The target is a sigma-70 family RNA polymerase sigma factor from Catalimonadaceae.

Target sequence: MNSLKRYPPLNLSNKITEIDVSHCTDAQLWEEFKLGNKQAFDYIYDQFFQSLCYYGDKICDDKNLVEDVVQDLFIYLWARKERLGKTTAIKFYLFRCLRRKLIRVVSQEKKRPDPFSTLKKESIPFQLSLQQHTTHTVEEDQLYDKLTQALYQLTERQKEAIYLKFYNNLSFQEVAAVMEIEVRSVYNLIGRTVDILRKNLNQTEVSITTLMVLMLSFLLSAT

Starting minibinder: MKVDLSKLDPGMAALMNLLATDVAGDDKYSDNVREALALASQIFNTGEMSEETAQRIKELIEAL

Predicted structure:
């Protein structure tokens, strides 16, 4: 039976089978990459390159610079693979690395002692065009507007925290480590965001029911 | 099934997931509302929806 198109090379270690990277845990995938497995590295690159660029774009409005920094990160990882620490959460590891590297690059390129001025200005496009949501009834448009108003009221730290936690699914501890703040501060940022959100929604069950139907209908249609 | 969240703005997706998580944990809402939003939050967090979950969501929408 010749269903395989290739044969694994002879292996001088106790490891004689080819790894199926698509079925690895993060820990297994990371260890294979550290051992020099190019399939593992290419899989990590393919899985995370676009999300890293997307996250970097929220920090810095120079898309070419962001892509260069993400590419440099992967080059660095490959060159140092044997010396890297273990991880069970590759997405968290890469996001933390990217944020640190990107902030450093932006600060050095500007040659300014005030690194926060650029980051504050770059975070304003979290204003999301109403053109990105599906057309709906007047009720649905009003709820979308209330969510948009809530977004406009958030601080840059609140926006980053919810993006990392609720769009990218990092744990609270991982969010804290990426943002280089205490876990308590992440809880406080998210709690204040909940307060803003509830205030803007008027907090009746009718309004929540309408938003719930919108969410569920979107999720069903997005398959 | 894979759920394509990229069609929704990331900030809106994050706020919707946050709201779903908050409501699912709040006893003032009915069991059906809380179950529906717990399922929504699970899908936002995983990016996947089983056929059983999709069918349950359709049932919950009809009950509302």
């Amino acid at each position: 039976m010749n269903s395989l198109k290739r044969y694994p090379p002879l292996n001088l270690s106790n490891k004689i089978t080819e790894i199926d990277v698509s079925h690895c845990t993060d820990a297994q995938l990371w260890e294979e990459f550290k051992l020099g497995n190019k399939q593992a590295f290419d899989y990590i690159y393919d899985q995370f390159f676009q999300s890293l660029c997307y996250y970097g774009d929220k920090i810095c409005d120079d898309k070419n610079l962001v892509e260069d920094v993400v590419q440099d990160l992967f080059i660095y990882l490959w060159a140092r693979k044997e010396r890297l620490g273990k991880t069970t959460a590759i997405k968290f590891y890469l996001f933390r690395c990217l944020r640190r590297k990107l902030i450093r690059v932006v600060s050095q390129e500007k040659k300014r002692p005030d690194p926060f001025s650029t980051l504050k200005k770059e975070s304003i496009p979290f204003q999301l065009s109403l053109q990105q949501h599906t057309t709906h009834t007047v009720e649905e448009d009003q709820l979308y507007d209330k969510l948009t108003q809530a977004l406009y009221q958030l601080t840059e730290r609140q926006k980053e925290a919810i993006y990392l936690k609720f769009y990218n699914n990092l744990s609270f501890q991982e969010v804290a480590a990426v943002m280089e703040i205490e876990v308590r501060s992440v809880y406080n940022l998210i709690g204040r965001t909940v307060d803003i959100l509830r205030k803007n929604l008027n907090q009746t069950e009718v309004s929540i029911t309408t938003l719930m139907v919108l969410m569920l209908s979107f999720l069903l249609s997005a398959t | 099934m894979k759920v394509d969240l990229s069609k929704l703005d990331p900030g809106m997706a994050a706020l919707m997931n946050l709201l779903a998580t908050d409501v699912a944990g709040d006893d003032k809402y009915s069991d059906n509302v809380r179950e529906a939003l717990a399922l929504a939050s699970q899908i936002f967090n995983t990016g996947e929806m089983s056929e059983e979950t999709a069918q349950r969501i359709k049932e919950l929408i009809e009950a509302l």

All structures and changes in binding described here come from computer predictions of each variant, and none has been measured.

What does G11A+I43V do to the starting binder? Its Gly11, in helix 1, only grazes target Leu128 and Leu151, while Ile43, in helix 2, rests on target Leu219. The pair is predicted to strengthen binding and becomes the parent sequence. Ala11 now packs against both leucines, and Val43 keeps the Leu219 contact. The added methyl group may fill a small hydrophobic gap, though this step alone cannot separate the replacements.

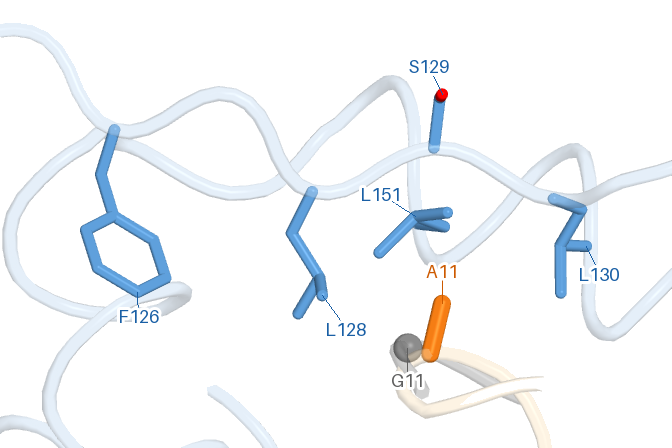
G11A beside target Leu128 and Leu151, with the old side chain gray, the new one orange and target residues blue. In every panel, a dashed line is a polar contact in that particular model; a bond that most other predictions lack is treated as absent in the text.

How does L8H fare, in the loop before helix 1, where binder Leu8 lies against target Phe218 and Ala222? It ranks worse than the parent sequence. His8 keeps both contacts and adds a hydrogen bond to target Ser221, but helix 1 loses its hold on target Leu151 and Ile162. A polar ring probably suits this greasy patch less well than leucine.

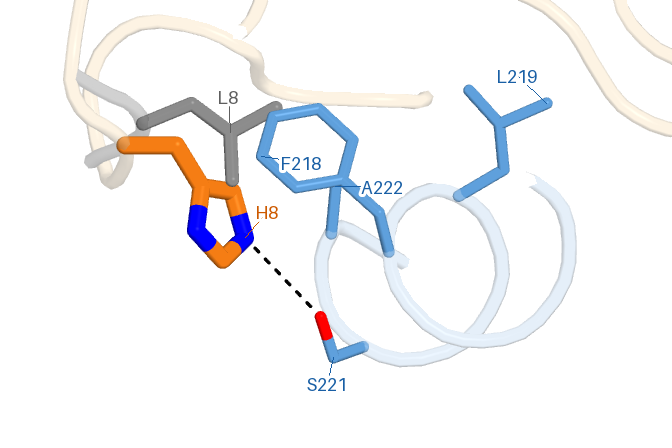
L8H with target Phe218, Ser221 and Ala222.

What follows from M1F, at the binder's tip, where Met1 touches target Thr223? Predicted binding is about the same, and Met1 stays. Phenylalanine meets the same threonine, suggesting that this peripheral spot has little to offer a ring.

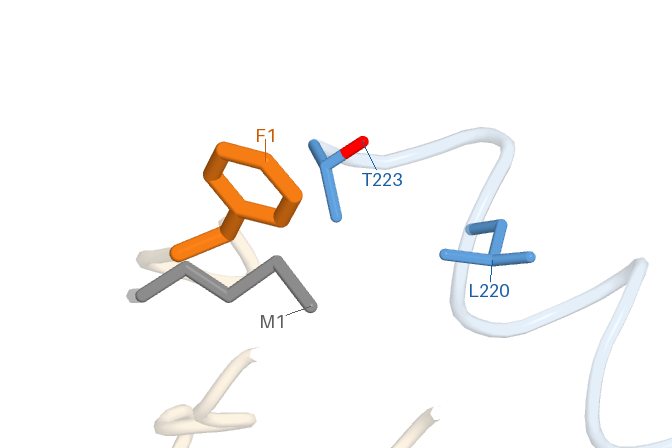
M1F near target Leu220 and Thr223.

What happens with A11G, which removes the binder methyl group lying against target Leu128 and Leu151? The reversal is computed to be unfavorable, so Ala11 stays. Gly11 merely brushes the target loop from Leu128 to Leu130. Since Val43 is still present, this step isolates a benefit of alanine, probably from both its packing and its preference for helices.

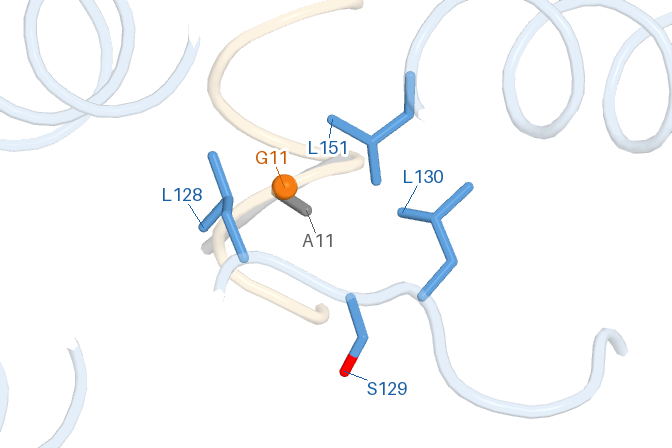
A11G with target Leu128, Ser129, Leu130 and Leu151.

What is the effect of A14F, where the binder's Ala14 sits against target Ile162? This variant is a far poorer predicted binder and is dropped. Phe14 reaches target Ala150, Leu151, Leu154, Thr193 and Leu197, but the binder shifts, and its Pro10, Ala11 and Met12 each lose a partner. The ring seems too large to fit without displacing the helix.

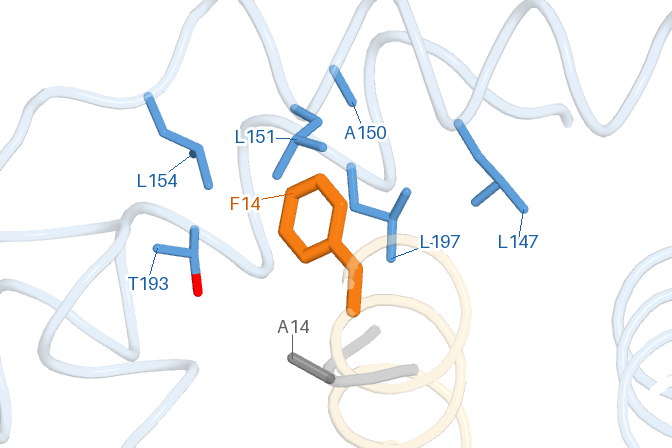
A14F, superimposed, with target Leu151, Leu154, Thr193 and Leu197.

How does the binder respond to P10I+F44W? Pro10, at the start of helix 1, contacts target Tyr163 and Tyr167, and Phe44, in helix 2, contacts target Phe218 and Leu219. The pair ranks far worse and is not kept. The binder settles differently, with Ile10 against target Leu128, Lys159 and Ile162, and Trp44 against Met215 and Phe166, hydrogen bonding to the latter's backbone. Losing proline's rigidity or adding tryptophan's bulk could each be responsible.

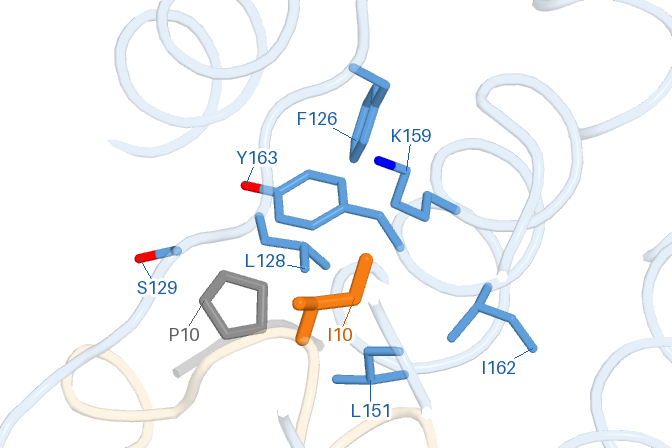
P10I, superimposed, with target Leu128, Lys159, Ile162 and Tyr163.

What does L8E make of binder Leu8's place against target Phe218 and Ala222? It is predicted to weaken binding, so leucine remains. Glu8 keeps only Phe218, and binder Ala11 again loses target Leu151. Together with histidine, glutamate suggests that this position prefers a nonpolar side chain.

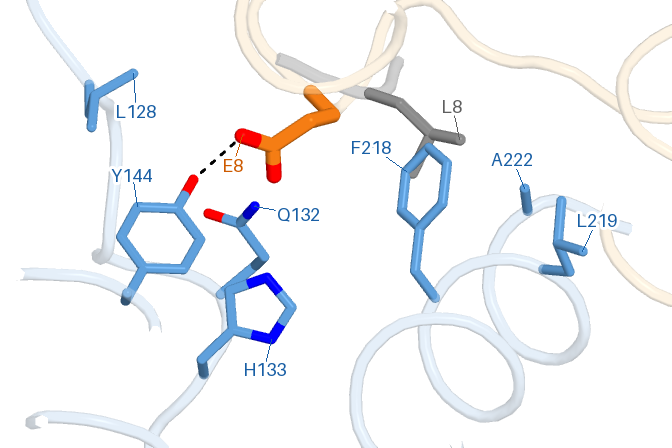
L8E with target Phe218, Leu219 and Ala222.

Where does D9Y+L18Q lead? Binder Asp9 lies against target Leu130 and Gln131, hydrogen bonding to the Gln131 backbone, while Leu18 in helix 1 nestles among target Phe166, Thr193, Val194 and Leu197. The variant ranks far worse and is set aside. No reliable bound arrangement emerges, so its contacts cannot be read. Disrupting the hydrogen bond and putting an amide in a hydrophobic pocket are both plausible causes.

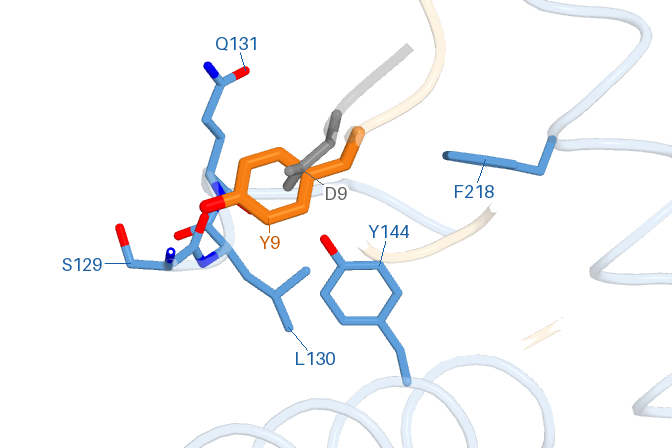
D9Y laid onto the parent complex, with target Leu130 and Gln131.

What comes of L5N, given that binder Leu5, in the opening loop, makes a backbone hydrogen bond to target Tyr167? The replacement is computed to be strongly unfavorable, and Leu5 is retained. Asn5 keeps that bond, yet helix 1 loses contacts with target Leu151, Ile162 and Met215. The local contact does not explain the result, though leucine may help hold the loop in shape.

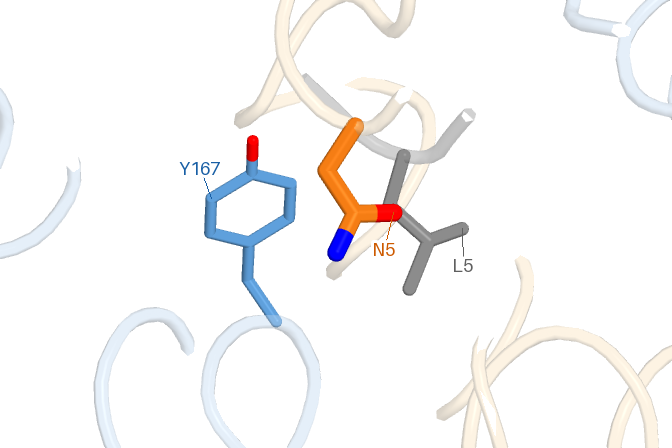
L5N beside target Tyr167.

How does L15I+L64M compare with the parent sequence? Leu15 in helix 1 is surrounded by target Leu147, Leu151, Ile162 and Leu197, and the binder's terminal Leu64 touches target Thr209 and Met212. The result is a better predicted binder, and both replacements carry forward. Ile15 packs against Leu151 and Leu197, and Met64 against Met212. Both remain hydrophobic, but the contacts do not explain the gain or show which replacement provides it.

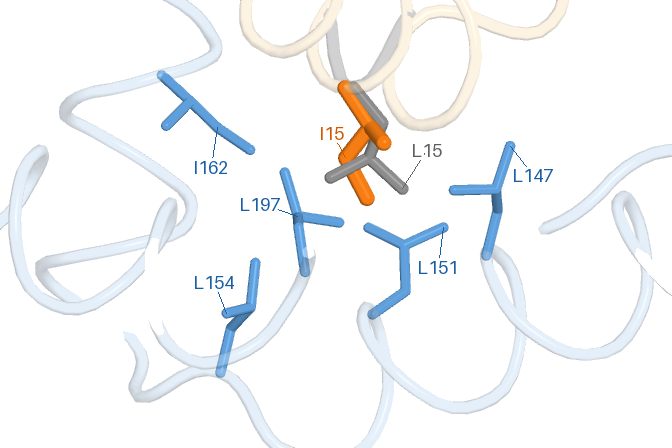
L15I among target Leu147, Leu151, Ile162 and Leu197.

What does A13Y bring to helix 1, where binder Ala13 lies against target Tyr167 and Phe218? It is predicted to weaken binding greatly and is discarded. Tyr13 touches only Tyr167, and the binder's opening loop loses contacts, including Leu5's backbone hydrogen bond. There is probably too little room for another ring between these aromatic residues.

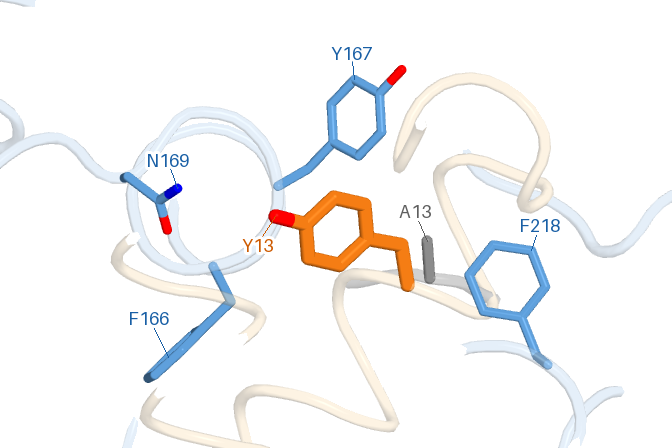
A13Y with target Phe166, Tyr167 and Phe218.

What about N17L+M64Q? Binder Asn17, in helix 1, rests on target Phe166 and hydrogen bonds to its backbone, while Met64 lies on target Met212. The pair ranks far worse, leaving the parent sequence unchanged. The binder shifts, with Leu17 still touching Phe166 and Gln64 meeting target Thr209 and Met212. Leucine's side chain cannot hydrogen bond, which may remove an anchor, but the polar glutamine could also contribute.

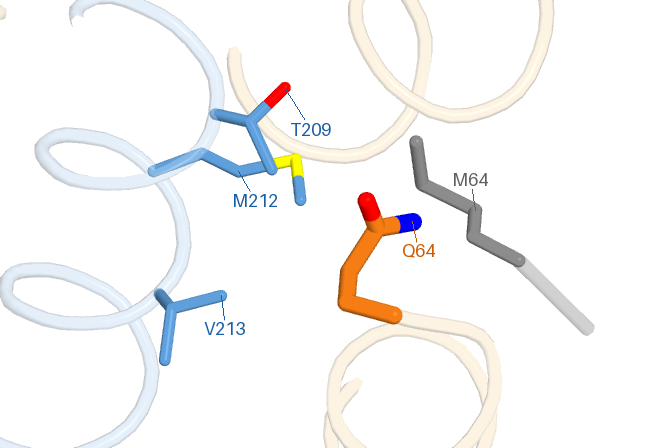
M64Q, superimposed, with target Thr209, Met212 and Val213.

How does V3F+F44Y turn out? Binder Val3 makes only glancing contact with target Leu219, Ala222 and Thr223, while Phe44 packs against target Phe218 and Leu219. This combination is a much poorer predicted binder and is not adopted. Phe3 settles on Leu219 and Thr223, and Tyr44 on Met215 and Leu219, but binder residues 8, 13 and 44 all lose Phe218. Either added bulk may disturb the packing around that target ring.

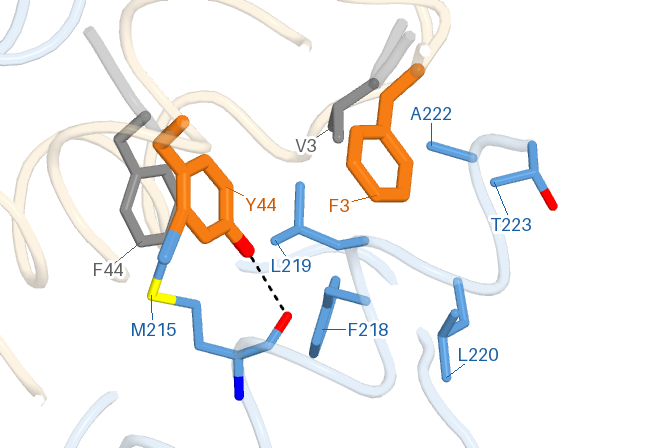
V3F+F44Y with target Met215, Phe218, Leu219 and Thr223.

What changes with A54L in helix 3, where binder Ala54 has no consistent contact with the target? The replacement is computed to be favorable and joins the parent sequence. Leu54 reaches target Leu216 and Leu220, and binder Val3 now packs against Leu219, although Lys58 loses Leu216. The longer side chain probably covers hydrophobic surface that alanine cannot reach.

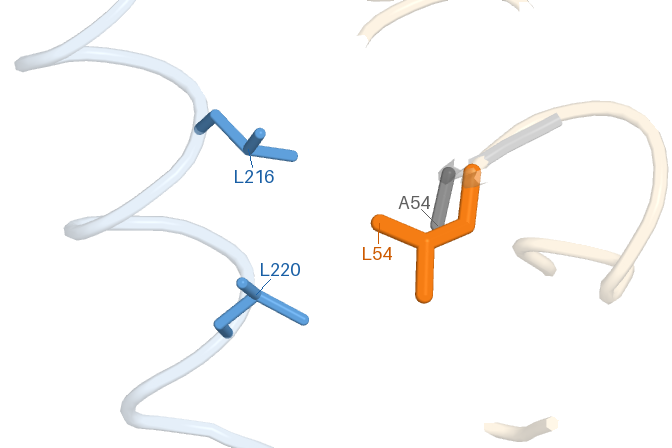
A54L with target Leu216 and Leu220.

What results from A13G, which takes away the binder methyl group touching target Tyr167 and Phe218? It ranks worse, and alanine is kept. Gly13 only skims target Phe166 and Phe218, and binder Met16 loses target Tyr144 and Leu147. With tyrosine also disfavored, the site seems to need a small side chain that fills the gap and supports the helix.

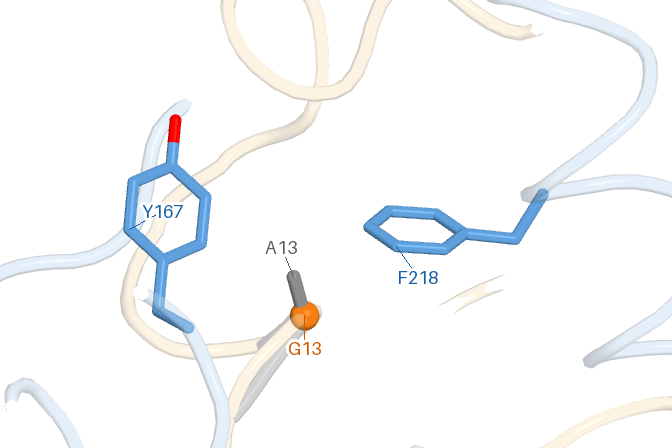
A13G with target Tyr167 and Phe218.

The best design overall carries G11A+L15I+I43V+A54L+L64M. It ranks far better than the starting binder, and its interface is predicted with confidence.

Final sequence: MKVDLSKLDPAMAAIMNLLATDVAGDDKYSDNVREALALASQVFNTGEMSEETLQRIKELIEAM

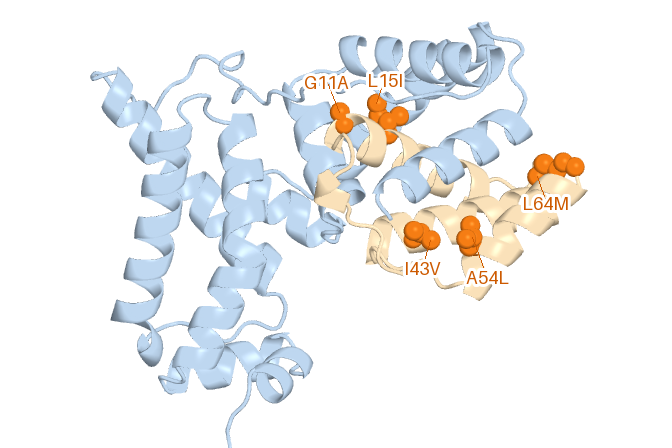
The final complex, with the target pale blue, the binder pale orange and side chains that differ from the start as orange spheres.

For this target, the predictions favor a largely hydrophobic interface with closely matched side chain sizes. Binder helix 1 is central, with alanines at 11, 13 and 14 and larger nonpolar residues at 12, 15, 16, 18 and 19 meeting target residues such as Leu147, Leu151, Phe166, Leu197 and Met215. Leucine is preferred at binder positions 5 and 8. Helices 2 and 3 cover the target helix from Met212 to Leu220, using Val43, Phe44 and the favorable Leu54.

The modelled complex also keeps hydrogen bonds from binder Asp9 and Asn17 to the target backbone, and salt bridges from binder Asp22 and Asp26 to target Arg198, though none is tested alone. The predictions argue against aromatic rings at binder positions 13 and 14, glycine at 11 and 13, and polar residues at 5 and 8. More tentatively, since they are changed only in pairs, they favor leaving binder Asp9, Pro10, Asn17, Leu18 and Phe44 as they are.